Engineer: The target is the bacillithiol system redox-active protein YtxJ from Bacteroidota.

Target sequence: MNWINLTEDQQLEAIREESNNRPVVIFKHSTRCSISTMAKSRLERSNQPEHIDFYYLDLIKYRPLSNKIAEDFQVHHESPQVLLIKNGECIYEESHNGITMDEIAQMAAN

Starting minibinder sequence: NEEEIDELEESIDEFDALISILKFLEKQGLNDINFDNYRNFAARAFRFFSGEEAREFLSELEEYRNDIKALIELLKRVTERLRELLREARARQ

The predicted pose of the binder on its target:
Amino acid sequence: MNWINLTEDQQLEAIREESNNRPVVIFKHSTRCSISTMAKSRLERSNQPEHIDFYYLDLIKYRPLSNKIAEDFQVHHESPQVLLIKNGECIYEESHNGITMDEIAQMAAN
Amino acid sequence: NEEEIDELEESIDEFDALISILKFLEKQGLNDINFDNYRNFAARAFRFFSGEEAREFLSELEEYRNDIKALIELLKRVTERLRELLREARARQ
């Protein structure tokens, strides 16, 4: 996996713009939580689709940014959680055990 | 204080994730869970509770170790209590 670190509010604007040309995934991860780490490992064992950028949010370090994402994209916060952004909107979100690369890739093709 | 609020928020996220996993295992008919790891993790929330409340939750946690439906409901009660504490901590700020 080629993770892009998500650490600043300004990156959300860049993510919205990027999402007009290619799908973007935001992954919220709690480094203290084994369930979050298992979800991260499950994604990393999968083949990353080349046309999708994956952003990594350290939830322990950047909780205010995590809250801003939930507010701006109107998605109830959970951890771990993926948000698939396309054309400036979250078109798919999934949490916990439901997080799989296959589903992300399928939803991104829509 | 800010540290207390952060710890409560993280604990709530962790309990929500644990409940989600147990619901998935229950739906699949899988009752063989790594209870001792989850018990030790869940018991850490007791530092937020009074001694009487913590003893009650601990007793129920052990009683329900082989009853996944009861364990899920207990964890939901613990999580709701944590949310109450979070609201109180925010009101004190």
């Amino acid at each position: 996996m080629n993770w892009i670190n998500l650490t600043e509010d300004q990156q959300l604007e860049a993510i919205r713009e990027e999402s007009n040309n290619r799908p973007v995934v935001i992954f919220k991860h709690s480094t203290r939580c084994s369930i979050s780490t298992m979800a991260k490992s499950r994604l990393e064992r999968s083949n990353q689709p080349e046309h999708i950028d994956f952003y990594y949010l350290d939830l322990i370090k950047y909780r205010p940014l995590s809250n801003k994402i939930a507010e701006d994209f109107q998605v109830h916060h959970e951890s771990p959680q993926v948000l698939l952004i396309k054309n400036g909107e979250c078109i798919y979100e999934e949490s916990h055990n439901g997080i799989t690369m296959d589903e992300i890739a399928q939803m991104a093709a829509n | 204080n800010e540290e207390e609020i952060d710890e409560l928020e993280e604990s709530i996220d962790e309990f929500d994730a644990l409940i989600s996993i147990l619901k998935f295992l229950e739906k699949q008919g899988l009752n063989d869970i790594n209870f001792d790891n989850y018990r030790n993790f869940a018991a850490r929330a007791f530092r937020f509770f009074s001694g009487e409340e913590a003893r009650e939750f601990l007793s129920e946690l052990e009683e329900y170790r082989n009853d996944i439906k009861a364990l899920i409901e207990l964890l939901k009660r613990v999580t709701e209590r944590l949310r109450e504490l979070l609201r109180e901590a925010r009101a004190r700020q």

Analyst: Every structure and outcome here is a computed prediction, not a measurement.

Engineer: The first variant is Ala17Ser + Glu56Ala. Ala17, on the binder's first helix, rests against target Ile35 and His96, while Glu56, on its third, has no steady target contact. Gain, loss, or wash?

Analyst: A large predicted loss, with no reliable bound arrangement. A hydroxyl may be unwelcome beside the nonpolar target Ile35, though either mutation could be responsible.

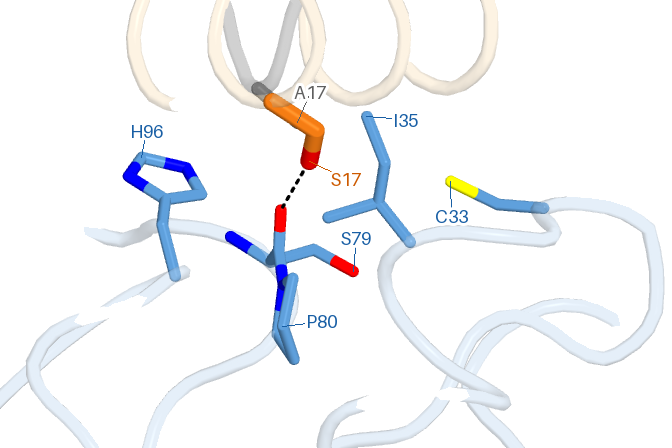
Binder Ala17Ser is shown with the old side chain gray, the new one orange, and target residues, including Ile35 and His96, blue. Throughout, dashed lines are the polar contacts of just the one model drawn; the description keeps to bonds found in a majority of the models.

Engineer: Binder Asp13 forms a salt bridge with target Arg63, hydrogen-bonds to His77 and touches Ser79. Does Asp13Thr sacrifice binding strength?

Analyst: Yes, predicted strength falls sharply, and the binder's placement becomes uncertain. Threonine is neutral and cannot replace the salt bridge, which probably matters here.

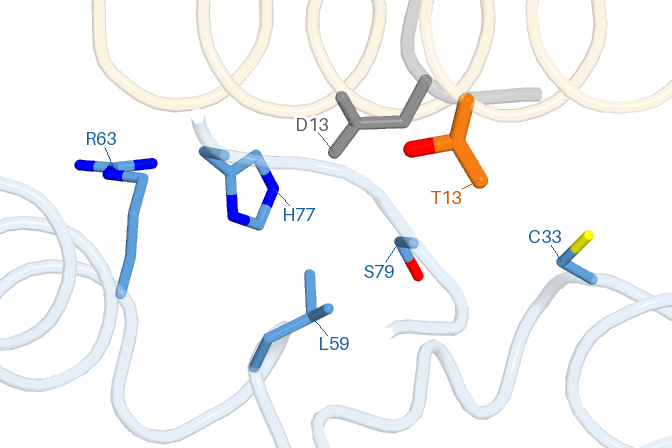
Binder Asp13Thr is shown with target Arg63, His77 and Ser79.

Engineer: Asp13Glu + Ala17Ser changes the residues facing target Arg63 and Ile35. Predict the effect on complex formation.

Analyst: It is predicted to be strongly disfavoured, and no dependable complex emerges. Keeping the negative charge is not enough in this pair. The longer acid, the serine or both may fit poorly.

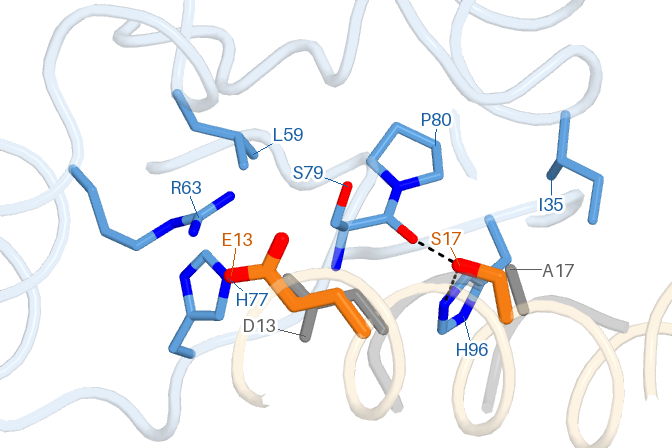
Binder Asp13Glu + Ala17Ser is shown with target Ile35, Arg63, His77 and His96.

Engineer: Quick check on Asp13Tyr + Ala17Gln, at those same contacts: gain, loss, or wash?

Analyst: A heavy predicted loss, with no trustworthy contacts to inspect. Both side chains grow and the charge disappears, so crowding may compound the missing salt bridge.

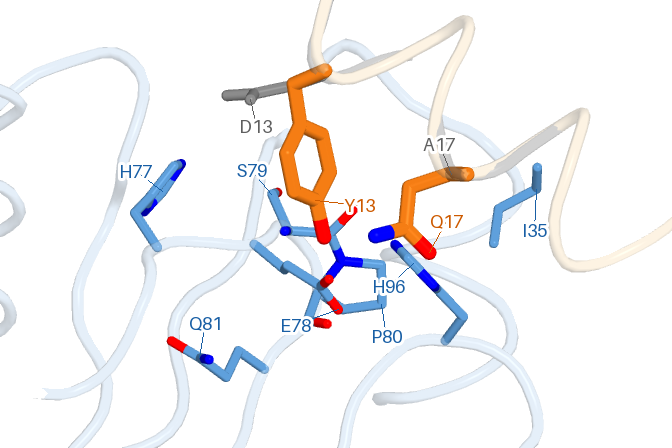
Binder Asp13Tyr + Ala17Gln is overlaid on the baseline pose near target Ile35, His77 and Ser79.

Engineer: Asp13Phe + Ser20Thr replaces that aspartate and the binder serine that touches and hydrogen-bonds to target His96. Does it sacrifice strength?

Analyst: Yes, predicted binding is far weaker, with no settled placement. Phenylalanine cannot reproduce aspartate's polar contacts, a plausible cause, but threonine's share is unknown. The starting design remains the baseline.

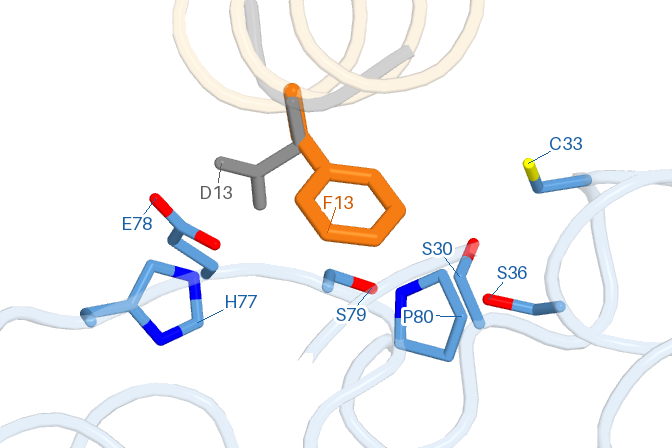
Binder Asp13Phe is overlaid on the baseline pose near target His77, Glu78 and Ser79.

Engineer: Neither binder Asp6, on the first helix, nor Asn37, on the second, steadily touches the target. What is predicted for Asp6Phe + Asn37Phe?

Analyst: Complex formation is predicted to be favoured, and both mutations enter the baseline. Phe6 lies against target Ile60, and Phe37 grazes target Ser34. Binder Glu7 also gains a salt bridge to target Arg32, and binder Phe41 meets target Ile35. Broader nonpolar contact may explain the gain, though neither ring can take sole credit.

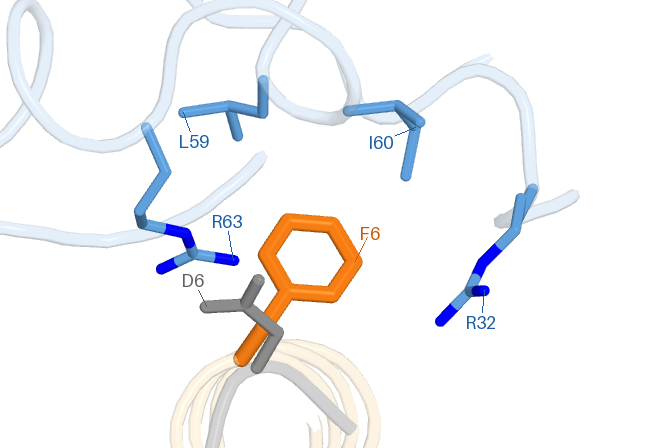
Binder Asp6Phe is shown with target Arg32, Ile60 and Arg63.

Engineer: Binder Asp16 only brushes target His96. Is Asp16Ile a gain, a loss, or a wash?

Analyst: A predicted wash, so Asp16 stays. Isoleucine makes only glancing contact with target Glu78 and His96, probably burying too little surface to matter.

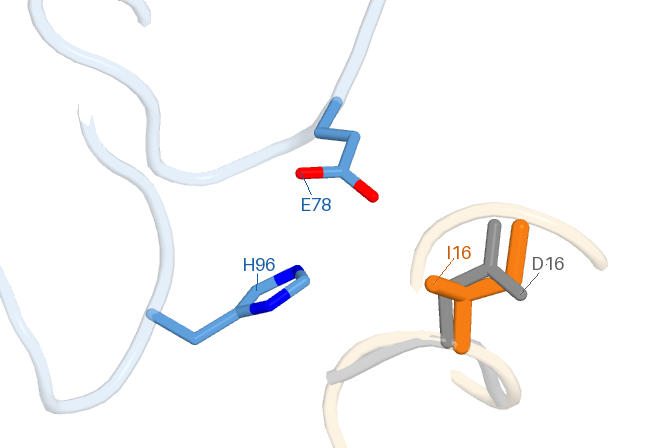
Binder Asp16Ile is shown with target Glu78 and His96.

Engineer: Binder Glu10 hydrogen-bonds to target Ser30, touches Ile60 and forms a salt bridge with Arg63. Binder Ile21 leans on target Ile35. Does Glu10Asp + Ile21His sacrifice strength?

Analyst: No, predicted strength improves, and this becomes the baseline. Asp10 gives up target Ser30 but keeps Ile60 and Arg63. His21 retains target Ile35 and adds a hydrogen bond to Asn97. Binder Phe6 shifts from target Ile60 to Pro64, binder Glu14 replaces Glu7 opposite target Arg32, and binder Ala17 leaves target His96. Histidine's ability to both pack and hydrogen-bond may help, but so may the shorter acid.

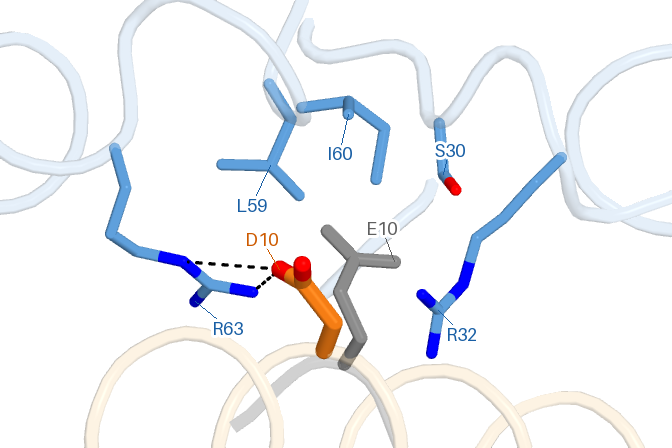
Binder Glu10Asp is shown with target Ser30, Ile60 and Arg63.

Engineer: Binder Asp10 and Asp13 both pair with target Arg63. Predict how Asp10Arg + Asp13Tyr affects complex formation.

Analyst: It is predicted to be strongly disfavoured, with no credible docking. Removing both acids and putting a positive charge near target Arg63 likely turns attraction into repulsion.

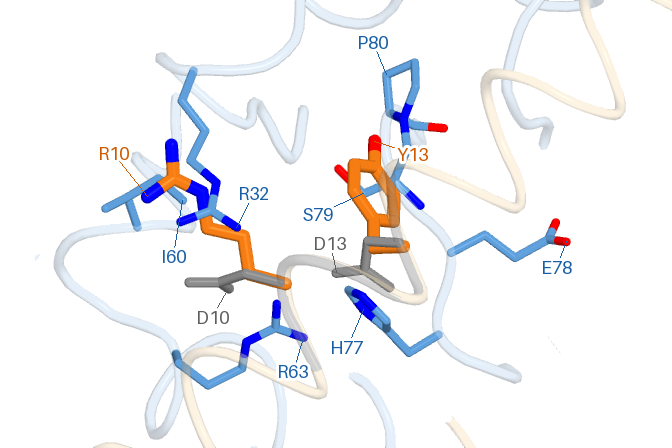
Binder Asp10Arg + Asp13Tyr is overlaid on the baseline pose near target Arg32, Arg63 and His77.

Engineer: Binder Glu9 lies along target Arg63 in a salt bridge, and binder Ala17 touches target Ile35. Glu9Tyr + Ala17Ser: gain, loss, or wash?

Analyst: A large predicted loss. Tyr9 scarcely reaches target Arg63, while Ser17 still meets target Ile35. The missing salt bridge is a plausible cause, but every variant containing Ser17 so far fares badly, so both may contribute.

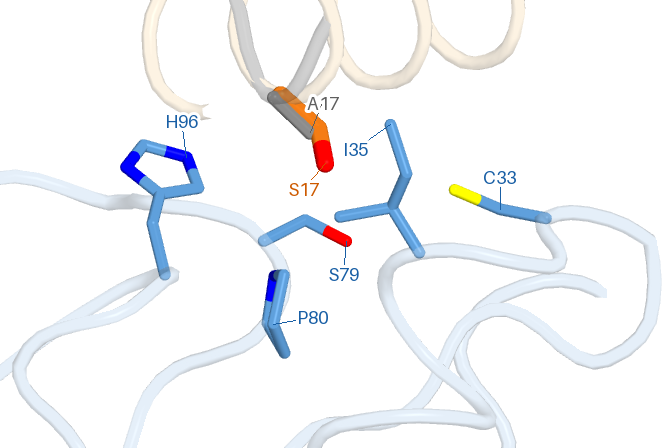
Binder Ala17Ser is shown with target Cys33, Ile35 and His96.

Engineer: Binder Phe6 rests on target Arg63 and Pro64, and binder Asp13 still engages target Arg63, His77 and Ser79. Does Phe6Arg + Asp13Gln cost binding strength?

Analyst: Yes, a great deal in the prediction. Arg6 brings positive charge close to target Arg63, Gln13 trades the aspartate's contacts for a hydrogen bond to the target Ser79 backbone, and binder Glu9 loses its salt bridge. New salt bridges to target Arg32 apparently cannot compensate.

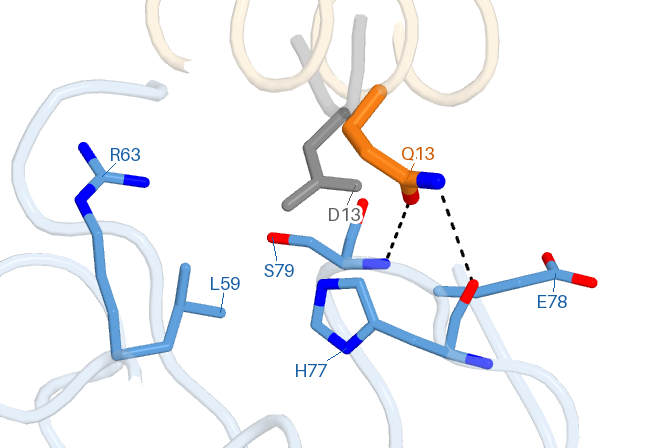
Binder Asp13Gln is shown with target Arg63, His77 and Ser79.

Engineer: Predict the outcome of Asp13Glu alone, lengthening the acid that links target Arg63, His77 and Ser79.

Analyst: Complex formation is predicted to be strongly disfavoured. Glu13 keeps the salt bridge and hydrogen bond but loses target Ser79. Binder Glu9 also parts from target Arg63, and binder Phe6 from target Pro64. One extra methylene seems to disturb the neighbouring contacts, suggesting that length matters even when charge is conserved.

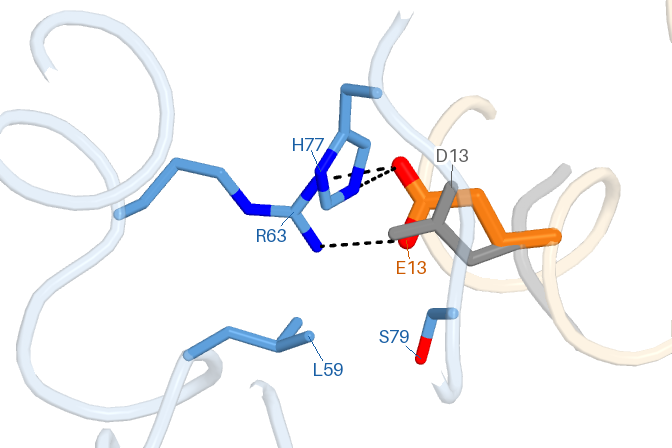
Binder Asp13Glu is shown with target Leu59, Arg63, His77 and Ser79.

Engineer: Binder Phe15, on the first helix, makes no lasting target contact. Quick sanity check on Phe15Ser: gain, loss, or wash?

Analyst: A large predicted gain, and it joins the baseline. Ser15 has no steady target contact either, but binder His21 now reaches target Met38, and binder Phe37 settles against target Ile35 and Met38. Target Arg32 loses its salt bridge with binder Glu14, along with its unfavourable closeness to binder Arg47. Removing the bulky ring may let the helices sit differently, though the contacts do not establish how.

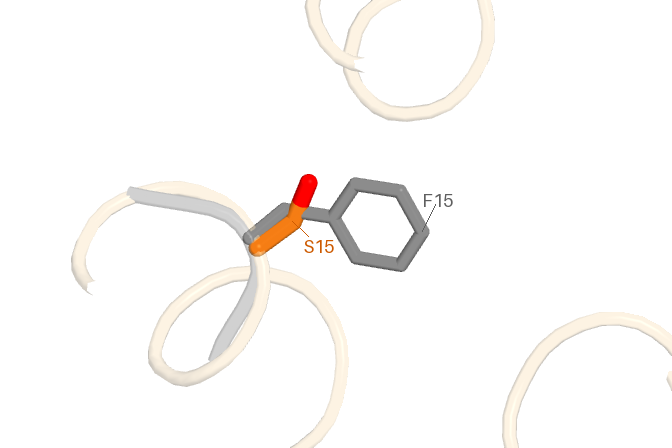
Binder Phe15Ser is shown with no target residue close enough to draw.

Engineer: Binder Asp16 skims target His96, and binder Ala17 sits against target Ile35. Does Asp16Thr + Ala17Lys sacrifice strength?

Analyst: Yes, predicted strength drops steeply, leaving no reliable pose. Position 16 tolerates isoleucine in an earlier baseline, so the likelier problem is a long, charged lysine in alanine's small space.

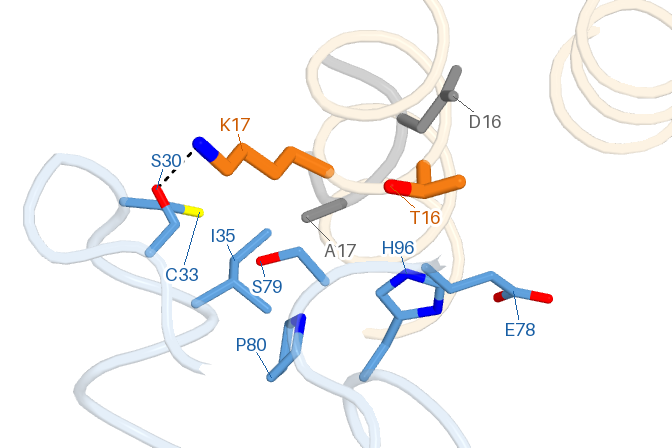
Binder Asp16Thr + Ala17Lys is shown with target Ile35, Glu78 and His96.

Engineer: Ala17His + Arg44Gln changes that alanine and a second-helix arginine that lies against target Arg32 and hydrogen-bonds to its backbone. What happens to complex formation?

Analyst: It is predicted to be strongly disfavoured, and the binder cannot be placed with confidence. Histidine may crowd target Ile35, and glutamine may fall short of the target backbone. These effects cannot be separated.

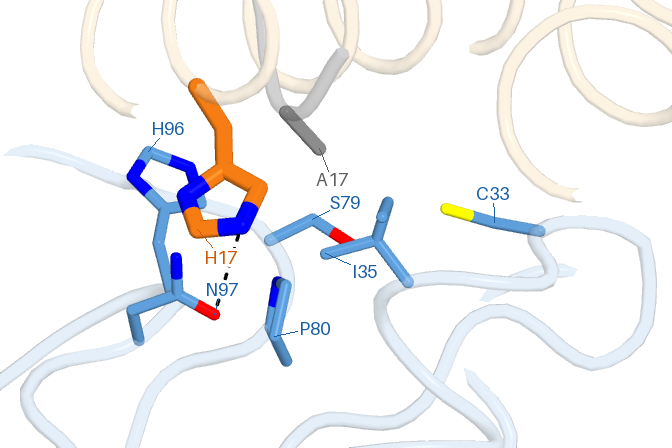
Binder Ala17His is shown with target Ile35, Pro80 and His96.

Engineer: Asp13Leu puts a nonpolar side chain where aspartate meets target Arg63, His77 and Ser79. Gain, loss, or wash?

Analyst: A predicted loss. Leu13 nestles against target His77 and Glu78 without the salt bridge or hydrogen bond. The binder gains contacts with target Arg32, but its Phe6 leaves target Pro64 and its His21 leaves target Met38. Packing seems an incomplete substitute for aspartate's polar interactions.

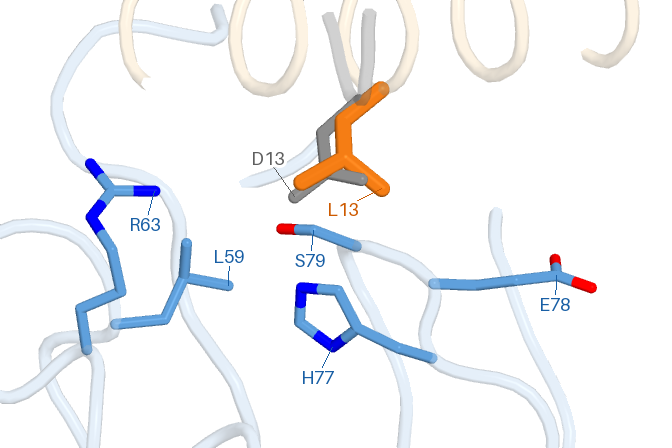
Binder Asp13Leu is shown with target Arg63, His77 and Glu78.

Engineer: Which design ranks best overall?

Analyst: The one carrying Asp6Phe + Glu10Asp + Phe15Ser + Ile21His + Asn37Phe. It is predicted to bind far better than the start, with a confidently modelled interface.

Its sequence: NEEEIFELEDSIDESDALISHLKFLEKQGLNDINFDFYRNFAARAFRFFSGEEAREFLSELEEYRNDIKALIELLKRVTERLRELLREARARQ

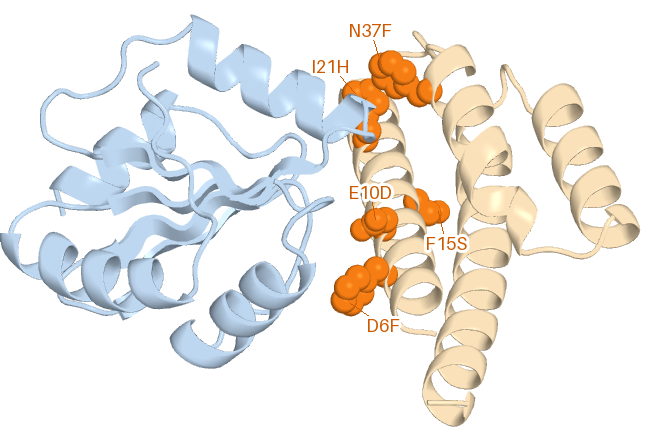
The final complex shows the target in pale blue, the binder in pale orange, and side chains that differ from the start as orange spheres.

Engineer: What does this target want from a binder?

Analyst: The predictions favour acids at binder positions 9, 10 and 13 around target Arg63. The clearest preference is aspartate at 13, which also reaches target His77 and Ser79. Threonine, leucine and even glutamate each do worse as single mutations.

They also favour nonpolar cover for target Ile35, supplied by binder Ala17, Leu18 and Phe37, with binder Phe6 against target Arg63 and Pro64. Binder His21 packs against target Ile35 and Met38 while hydrogen-bonding to Asn97. Binder Ser20 and Arg44 add hydrogen bonds to target His96 and the Arg32 backbone, respectively. Off the interface, serine is preferred to phenylalanine at binder position 15.

The predictions argue against removing acids or adding positive charge near target Arg63. They also argue against enlarging binder Ala17, although that evidence comes entirely from paired mutations.